Target, HD domain-containing protein: MADPDALRTRFARALEGARSPGPAATGRTPDPHRTPDPDPAPHPDPAPYADDLIARWQEPQRRYHTLTHLTAVLDHIDVLERHAADPDVVRLAAWFHDAVYLPDRSENEERSARLAERALPEAGLSAAKTAEVARLVRLTVGHDPADDDPDGQVLCDADLAVLAGPPSAYAAYTAAVREEYGFVPQDAFRTGRAAILRQLLDLPRLFRTPHGQAEWEATARYNLAAELEMLST

Starting minibinder: GIDLFIVLKYFLKTYKRIMRSGGGEDSDEFKRLVREGAEFLSRVVANDSYADDIASLSDDDRAALEVLKRGYEALR

Structure prediction before any mutation:
């Protein structure tokens, strides 16, 4: 069972990390005679934002897209952290990537990105980093980040890592997804599910980080192909 | 998840197959299609998220959707 108190702490750390002025990448020697910079404004309390997101991830229509999924994605981002340019921005994107999730609605990822665009400036995140979180959330539509996009690769790999699970974990994942679409009758669901599996298998690589390619790619492709074959019989 | 517009097109295609094979709105095949699809169809048709997709349907597909809509509304 996911632990909301631990998740509140993780959100606060990610937001604090992302709000920090990231670039120490100046080449300039300090001038001992410089004027002092003005004190920064106090940062908003992360707790109300964490609480709103936790409530969203606990909504009753969710079976797979729950706090358990969010926790797994965040844990996988920790595993992939060395591949990220800004791991705290990636973590914020994970928090938002399914924050709006209604299985009978389209464009959940776009609505989730717009939620991030509204919430994160209020929470003290810069416009540039807010835009990057929203961009990363939108990538979870297709899971096809560019070769020169390490943060997109980390998020998408972390989101897809469930596909590389052992047989029981994969079966639990597919059963939970089936429950979320309980309002779709079986033959229609098989048609829609097979279409998604074909889209994933058509990607040249499911995983783009070095870790995901080495550790997850082969197992995930086996699981997807096996499910697709089962749906076709 | 899944693309529910692809799922909607499955129902439209199945309806057209039933009608081409000589079924009608009174056929057991049509009644089963409507009964099995009622919850899905009522959610998607009432849902603003799919309004643009539904508007993009051909006239033939839109006519099929209206027949399916009458069918599941009659089950209420």
């Amino acid at each position: 069972m996911a632990d909301p108190d631990a998740l509140r702490t993780r959100f606060a750390r990610a937001l604090e990390g992302a709000r920090s002025p990231g670039p120490a990448a100046t080449g300039r020697t300090p001038d001992p005679h410089r004027t002092p910079d003005p004190d920064p404004a106090p940062h908003p309390d992360p707790a109300p934002y964490a609480d709103d997101l936790i409530a969203r991830w606990q909504e009753p229509q969710r079976r797979y897209h729950t706090l358990t999924h969010l926790t797994a994605v965040l844990d996988h981002i920790d595993v992939l952290e060395r591949h990220a340019a800004d791991p705290d921005v990636v973590r914020l994107a994970a928090w938002f990537h399914d924050a709006v999730y209604l299985p009978d609605r389209s464009e959940n990822e776009e609505r989730s990105a717009r939620l991030a665009e509204r919430a994160l400036p209020e929470a003290g995140l810069s416009a540039a980093k807010t835009a990057e979180v929203a961009r990363l959330v939108r990538l979870t539509v297709g899971h096809d980040p560019a070769d020169d996009d390490p943060d997109g690769q980390v998020l998408c790999d972390a989101d897809l890592a469930v596909l590389a699970g052992p047989p029981s974990a994969y079966a639990a994942y597919t059963a939970a997804v089936r429950e979320e679409y309980g309002f779709v009758p079986q033959d229609a669901f098989r048609t829609g599910r097979a279409a998604i599996l074909r889209q994933l298998l058509d990607l040249p690589r499911l995983f783009r980080t070095p870790h995901g390619q080495a550790e997850w790619e082969a197992t995930a492709r086996y699981n997807l192909a096996a499910e697709l074959e089962m749906l076709s019989t | 998840g899944i693309d529910l517009f692809i799922v909607l097109k499955y129902f439209l295609k199945t309806y057209k197959r039933i009608m081409r094979s000589g079924g009608g709105e009174d056929s057991d095949e049509f009644k089963r299609l409507v009964r099995e699809g009622a919850e899905f169809l009522s959610r998607v048709v009432a849902n603003d998220s799919y309004a643009d997709d539904i508007a993009s349907l051909s006239d033939d597909d839109r006519a099929a959707l209206e027949v399916l809509k009458r069918g599941y509304e009659a089950l209420r």

All structures and outcomes described here were computed, and none was confirmed by experiment.

## Variant 1: Ile2Leu + Leu4His

The predicted interface for Ile2Leu + Leu4His was far worse than that of the parent, the starting design. In the parent, binder loop residue Ile2 lay against target Tyr181, Phe189, Gly192, Arg193 and Ile196, while Leu4 in helix 1 met target Asp104, Tyr181 and Phe183. The variant could not be placed reliably. Altered branching and a polar imidazole may each have disturbed this largely hydrophobic fit.

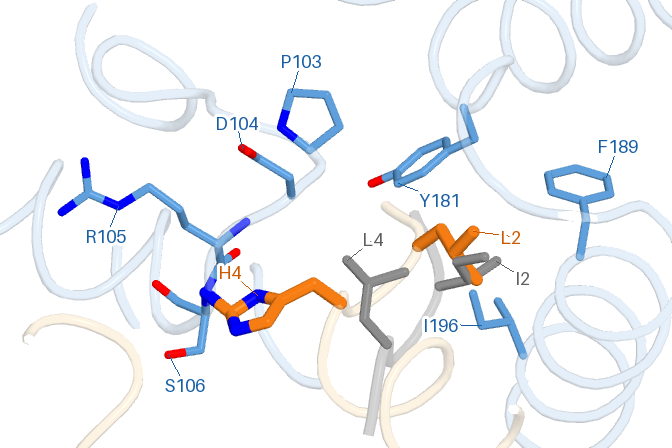
Ile2Leu + Leu4His near target Asp104, Tyr181 and Phe189, with old side chains gray, new ones orange and target residues blue. Each close-up shows one of several predicted models, with close polar atoms joined by dashes; the discussion ignores those that don't recur across predictions.

## Variant 2: Leu4His + Asn47Ser

Leu4His + Asn47Ser seemed to hurt predicted binding severely, and no dependable binding mode emerged. Binder loop residue Asn47 had hydrogen-bonded to target Arg105 and the Asp104 backbone, which a shorter serine might not reach. Histidine at position 4 was common to both variants so far, making it a suspect, although it was not tested alone.

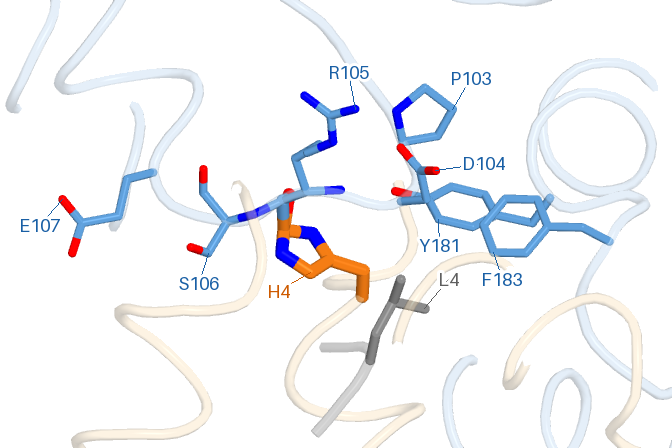
Leu4His beside target Asp104, Tyr181 and Phe183.

## Variant 3: Ile6Ala + Val44Tyr

Ile6Ala + Val44Tyr improved modelled binding, and both edits were carried forward. Position 6 in binder helix 1 only grazed target Thr191 and Ala195 before and after, and position 44 in helix 2 made no lasting contact.

Elsewhere, the binder's Gly1 and Asp3 gained backbone hydrogen bonds to target Arg193 and Gly192, respectively, while its Ile2 lost one to target Tyr181. The smaller alanine may have let the N-terminus settle differently, but the edits were not separated.

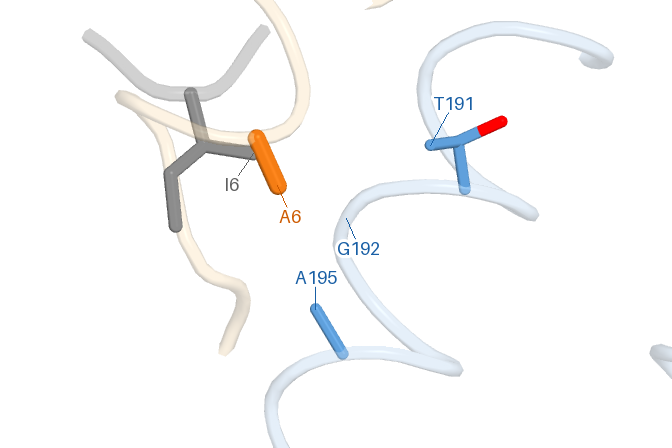
Ile6Ala facing target Thr191, Gly192 and Ala195.

## Variant 4: Glu36Tyr + Ala46Glu

The computed interface for Glu36Tyr + Ala46Glu was better than the parent's, and this variant became the parent. In binder helix 2, Tyr36 kept the glutamate's contact with target Pro185 and added a hydrogen bond to the target's Asp187 backbone. Aromatic rings sit well against proline, which offered a plausible explanation. Position 46 made no persistent target contact in either form, though an indirect contribution remained possible.

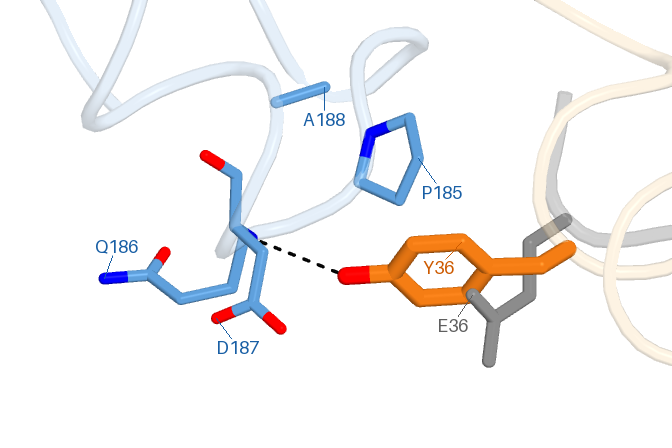
Glu36Tyr near target Pro185 and Asp187.

## Variant 5: Leu4Val + Arg43Ala

Leu4Val + Arg43Ala appeared to weaken predicted binding greatly. Binder Leu4 had rested on target Tyr181, and Arg43 in helix 2 had formed a salt bridge with target Asp104 while leaning on target Phe183. Shortening both side chains probably sacrificed packing along with the charge pair, but the variant's placement was too uncertain to show this.

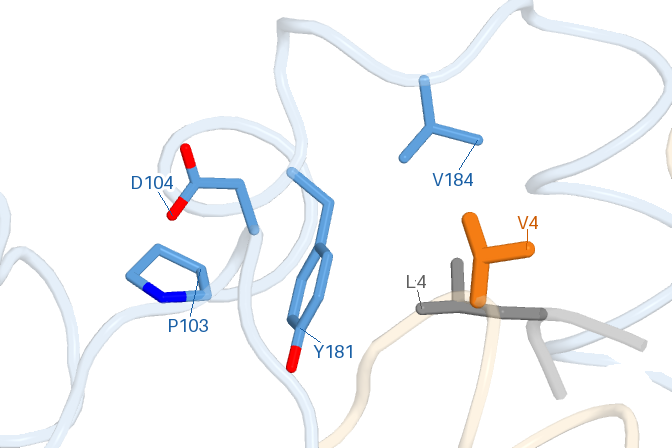
Leu4Val with target Asp104, Tyr181 and Val184.

## Variant 6: Asp3Glu + Ala6Val

Asp3Glu + Ala6Val hurt modelled binding badly. In the binder's N-terminal loop, Glu3 retained the aspartate's hydrogen bonds to target Gly192 and Gln199. Binder Val6 pressed against target Thr191, Gly192 and Ala195, which alanine had only brushed, and binder Tyr10 lost contact with Thr191. Extra bulk at position 6 may have crowded the target helix, consistent with variant 3, although the longer Glu3 could also have contributed.

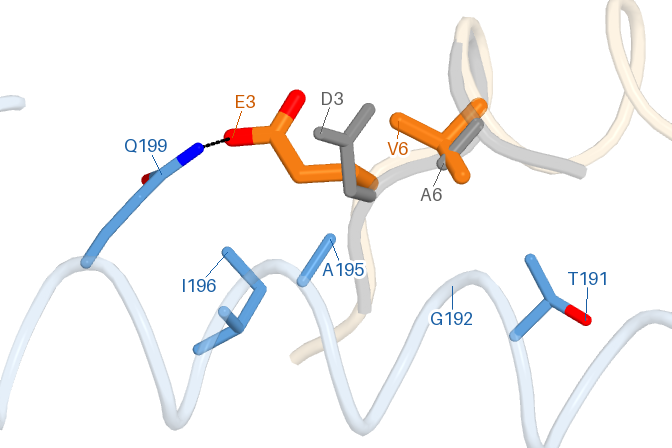
Asp3Glu + Ala6Val alongside target Thr191, Gly192, Ala195 and Gln199.

## Variant 7: Ser49Asp + Tyr50Asn

Ser49Asp + Tyr50Asn gave a better predicted interface than the parent, and both loop edits were kept. Binder Ser49 had hydrogen-bonded to target Ser106 and Glu107, whereas Asp49 formed salt bridges with target Arg105 and Arg111. Binder Asn50 packed less widely than tyrosine but hydrogen-bonded to the target backbone at Asp104 and Ser106.

Binder Asp53 also gained a hydrogen bond to target Ser106, while binder Asn47 lost its bond to Asp104. Pairing an acid with the arginines plausibly helped, but neither edit could be credited alone.

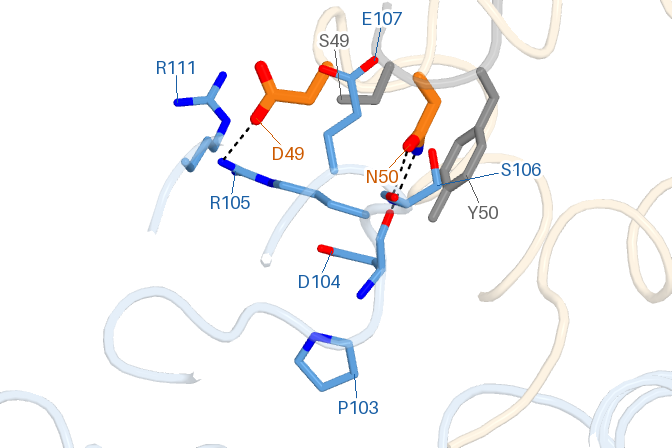
Ser49Asp + Tyr50Asn near target Asp104, Arg105, Ser106 and Arg111.

## Variant 8: Asp3Arg + Leu4Tyr

Asp3Arg + Leu4Tyr seemed to reduce computed binding sharply. Binder Arg3 reversed the charge but kept the backbone bond to target Gly192. Binder Tyr4 reached further than leucine, hydrogen-bonding to the target backbone from Pro103 to Arg105, while binder Asn50 lost its bonds to the backbone of that loop. The larger ring may have disrupted existing interactions in making its own.

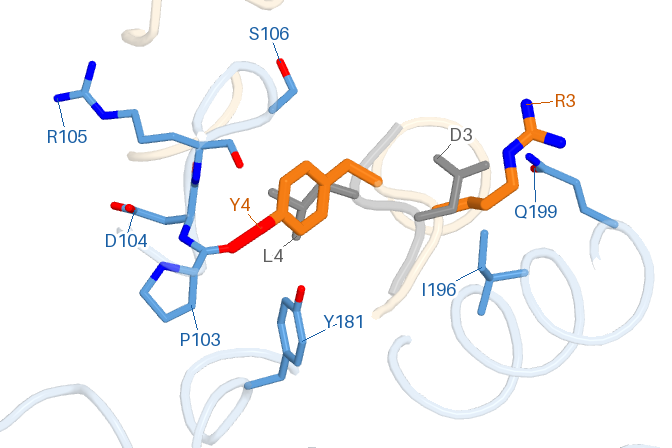
Asp3Arg + Leu4Tyr with target Pro103, Asp104, Arg105 and Ile196.

## Variant 9: Tyr10Arg + Asp53Gly

Tyr10Arg + Asp53Gly was predicted to impair binding heavily. In binder helix 1, Tyr10 had covered target Asp187, Ala188 and Thr191, but arginine touched only Thr191 and formed no salt bridge with Asp187. Gly53 in helix 3 lost the hydrogen bond to target Ser106, and the binder's N-terminal bonds to target Gly192 and Arg193 also disappeared. Any of these losses could have mattered.

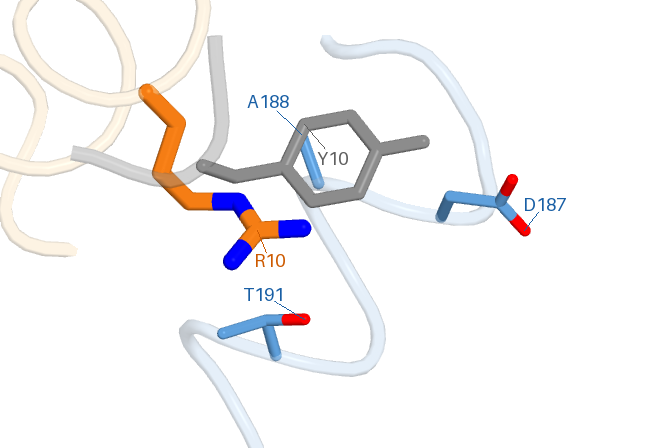
Tyr10Arg opposite target Asp187, Ala188 and Thr191.

## Variant 10: Phe11Leu + Asp52His

The modelled interface for Phe11Leu + Asp52His fell far below the parent's. Phe11 in binder helix 1 had sat against target Pro185 and Ala188, and leucine held neither contact. In binder helix 3, His52 removed a negative charge near target Glu107 but scarcely met that residue. The loss of aromatic packing probably outweighed any relief of repulsion.

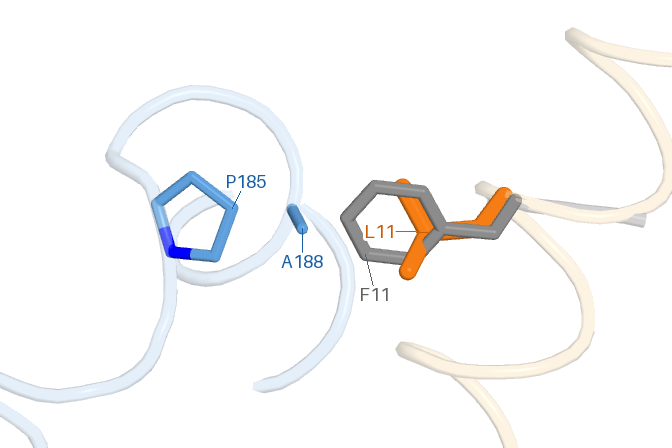
Phe11Leu beside target Pro185 and Ala188.

## Variant 11: Glu39Arg + Arg43Lys

Glu39Arg + Arg43Lys appeared to lower predicted binding substantially. Both positions in binder helix 2 stayed against target Phe183, Lys43 preserved the salt bridge with target Asp104, and Arg39 added a hydrogen bond to the target's Gly182 backbone. The contacts did not explain the decline.

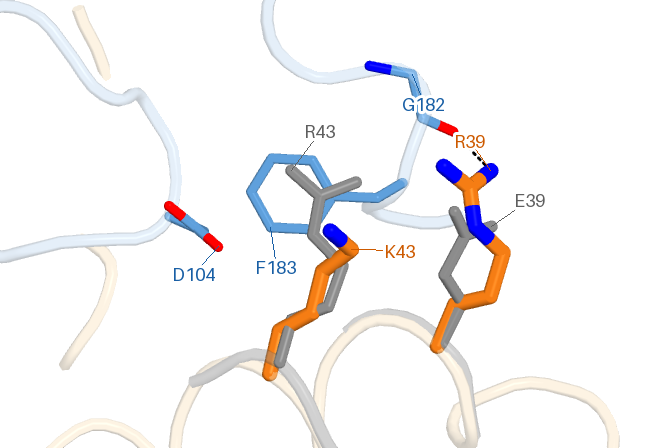
Glu39Arg + Arg43Lys near target Asp104, Gly182 and Phe183.

## Variant 12: Ile2Leu + Asp49Ser

Ile2Leu + Asp49Ser weakened modelled binding. Binder Leu2 touched the same target residues as isoleucine, including Tyr181, Val184 and Phe189. Binder Ser49 gave up the salt bridges with target Arg105 and Arg111, leaving packing against the first and a hydrogen bond to the second. The missing charge was the more evident explanation, though a poorer leucine fit was not excluded.

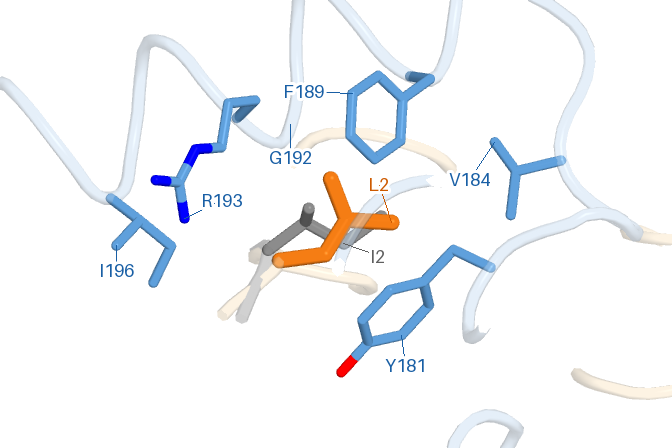
Ile2Leu among target Tyr181, Val184, Phe189 and Arg193.

## Variant 13: Asn47Met + Asp49Glu

The computed interface for Asn47Met + Asp49Glu was worse than the parent's. Binder Met47 lay against target Arg105, as asparagine had. Binder Glu49 kept the salt bridge with Arg105 but touched target Arg111 without pairing with its charge. This suggested that the shorter aspartate was better placed to engage both arginines, although methionine may have carried its own cost.

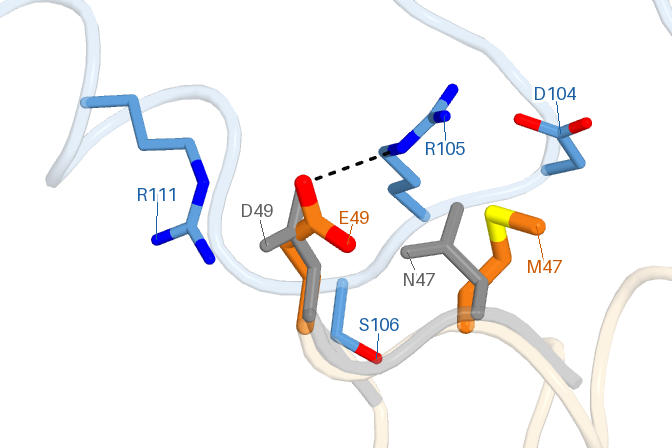
Asn47Met + Asp49Glu beside target Arg105 and Arg111.

## Variant 14: Ile2Asp + Tyr36His

Ile2Asp + Tyr36His seemed to damage predicted binding severely, leaving no credible arrangement of the complex. Aspartate at binder position 2 would bring a charge against target Tyr181, Val184 and Phe189, where shedding its water would probably be costly. Histidine at binder position 36 might also have failed to reproduce the tyrosine's hydrogen bond to target Asp187.

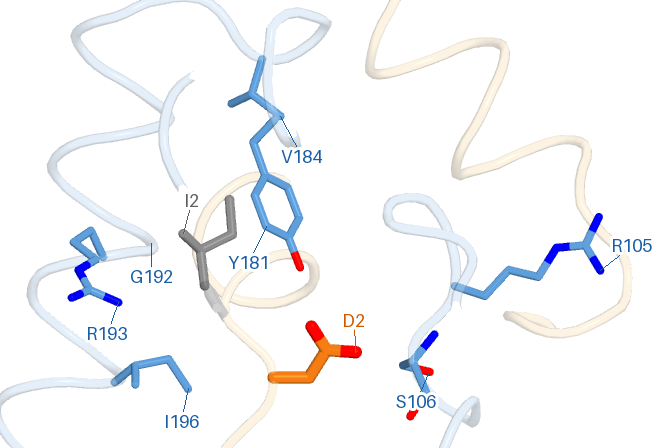
Ile2Asp, overlaid on the parent's pose, near target Tyr181, Val184 and Gly192.

## Variant 15: Arg43Tyr + Asp49Gln

Arg43Tyr + Asp49Gln hurt computed binding greatly, and the binder's position was unresolved. In the parent, binder Arg43 had paired with target Asp104, and binder Asp49 with target Arg105 and Arg111. Neutral replacements could not form these salt bridges, which presumably loosened the hold on this charged region.

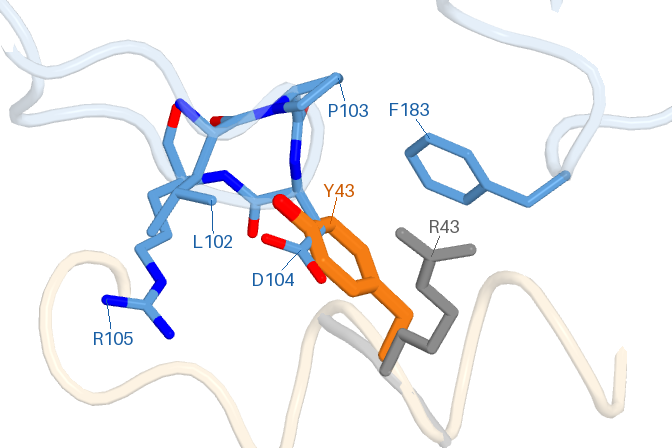
Arg43Tyr, superimposed on the parent's pose, with target Asp104 and Phe183.

## Variant 16: Leu4Arg + Asp52Pro

Leu4Arg + Asp52Pro gave a much poorer predicted interface than the parent. Binder Arg4 added hydrogen bonds to target Tyr181 and the Pro103 and Arg105 backbones, but lost leucine's contact with target Asp104. Binder Ile2 also slipped from target Val184. Pro52 had no stable target contact. A partly buried charge or proline strain in binder helix 3 could have offset the new bonds.

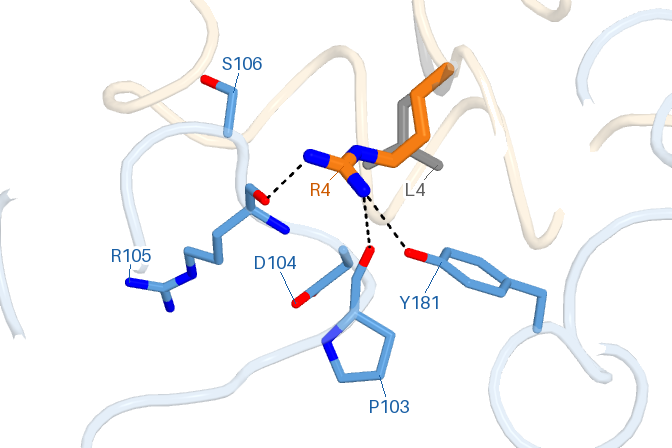
Leu4Arg near target Pro103, Arg105 and Tyr181.

## Variant 17: Val7Ile + Phe11His

Val7Ile + Phe11His appeared to weaken modelled binding drastically, and no trustworthy complex was obtained. In binder helix 1, Val7 had fitted against target Val184 and Ala188, and Phe11 against target Pro185 and Ala188. Added bulk at position 7 or a more polar ring at position 11 may have suited this nonpolar patch poorly.

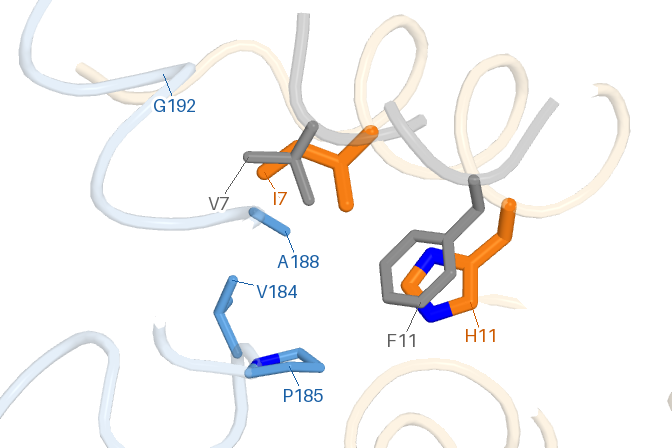
Val7Ile + Phe11His facing target Val184, Pro185 and Ala188.

## Final design and target preferences

Variant 7 was the best design overall, with a confidently predicted interface that ranked far above the starting one. It carried Ile6Ala + Glu36Tyr + Val44Tyr + Ala46Glu + Ser49Asp + Tyr50Asn.

Final sequence: GIDLFAVLKYFLKTYKRIMRSGGGEDSDEFKRLVRYGAEFLSRYVENDDNADDIASLSDDDRAALEVLKRGYEALR

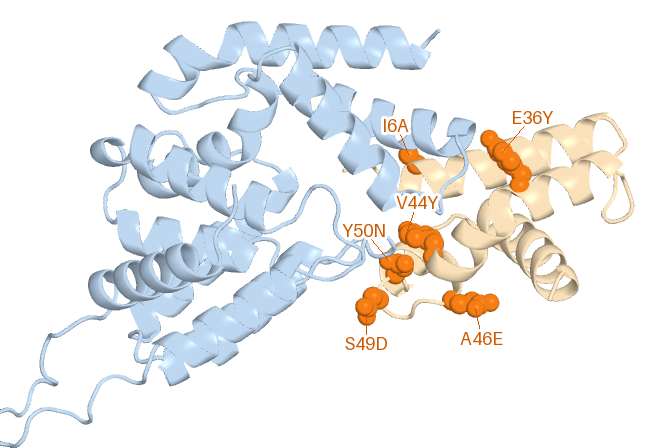
The final complex, with the target pale blue, the binder pale orange and side chains that differ from the start as orange spheres.

Because edits came in pairs, preferences at single positions remained inferences. The predictions favored a close hydrophobic fit over the target from Tyr181 to Gly192. On the binder, this meant aliphatic Ile2, Leu4 and Val7, aromatic Tyr10, Phe11, Tyr36 and Phe40, and a small residue at position 6, with the N-terminal backbone bonded to target Gly192 and Arg193.

Along the target from Asp104 to Arg111, they favored complementary charges and short polar side chains: binder Arg43 for target Asp104, binder Asp49 for target Arg105 and Arg111, and binder Asn50 and Asp53 for hydrogen bonds to the target loop. They argued against charge at binder position 2, replacing Leu4, losing the aromatic packing of Tyr10 or Phe11, and neutralizing positions 43 and 49. Even conservative replacements, such as Lys43 or Glu49, appeared only in variants predicted to bind less well.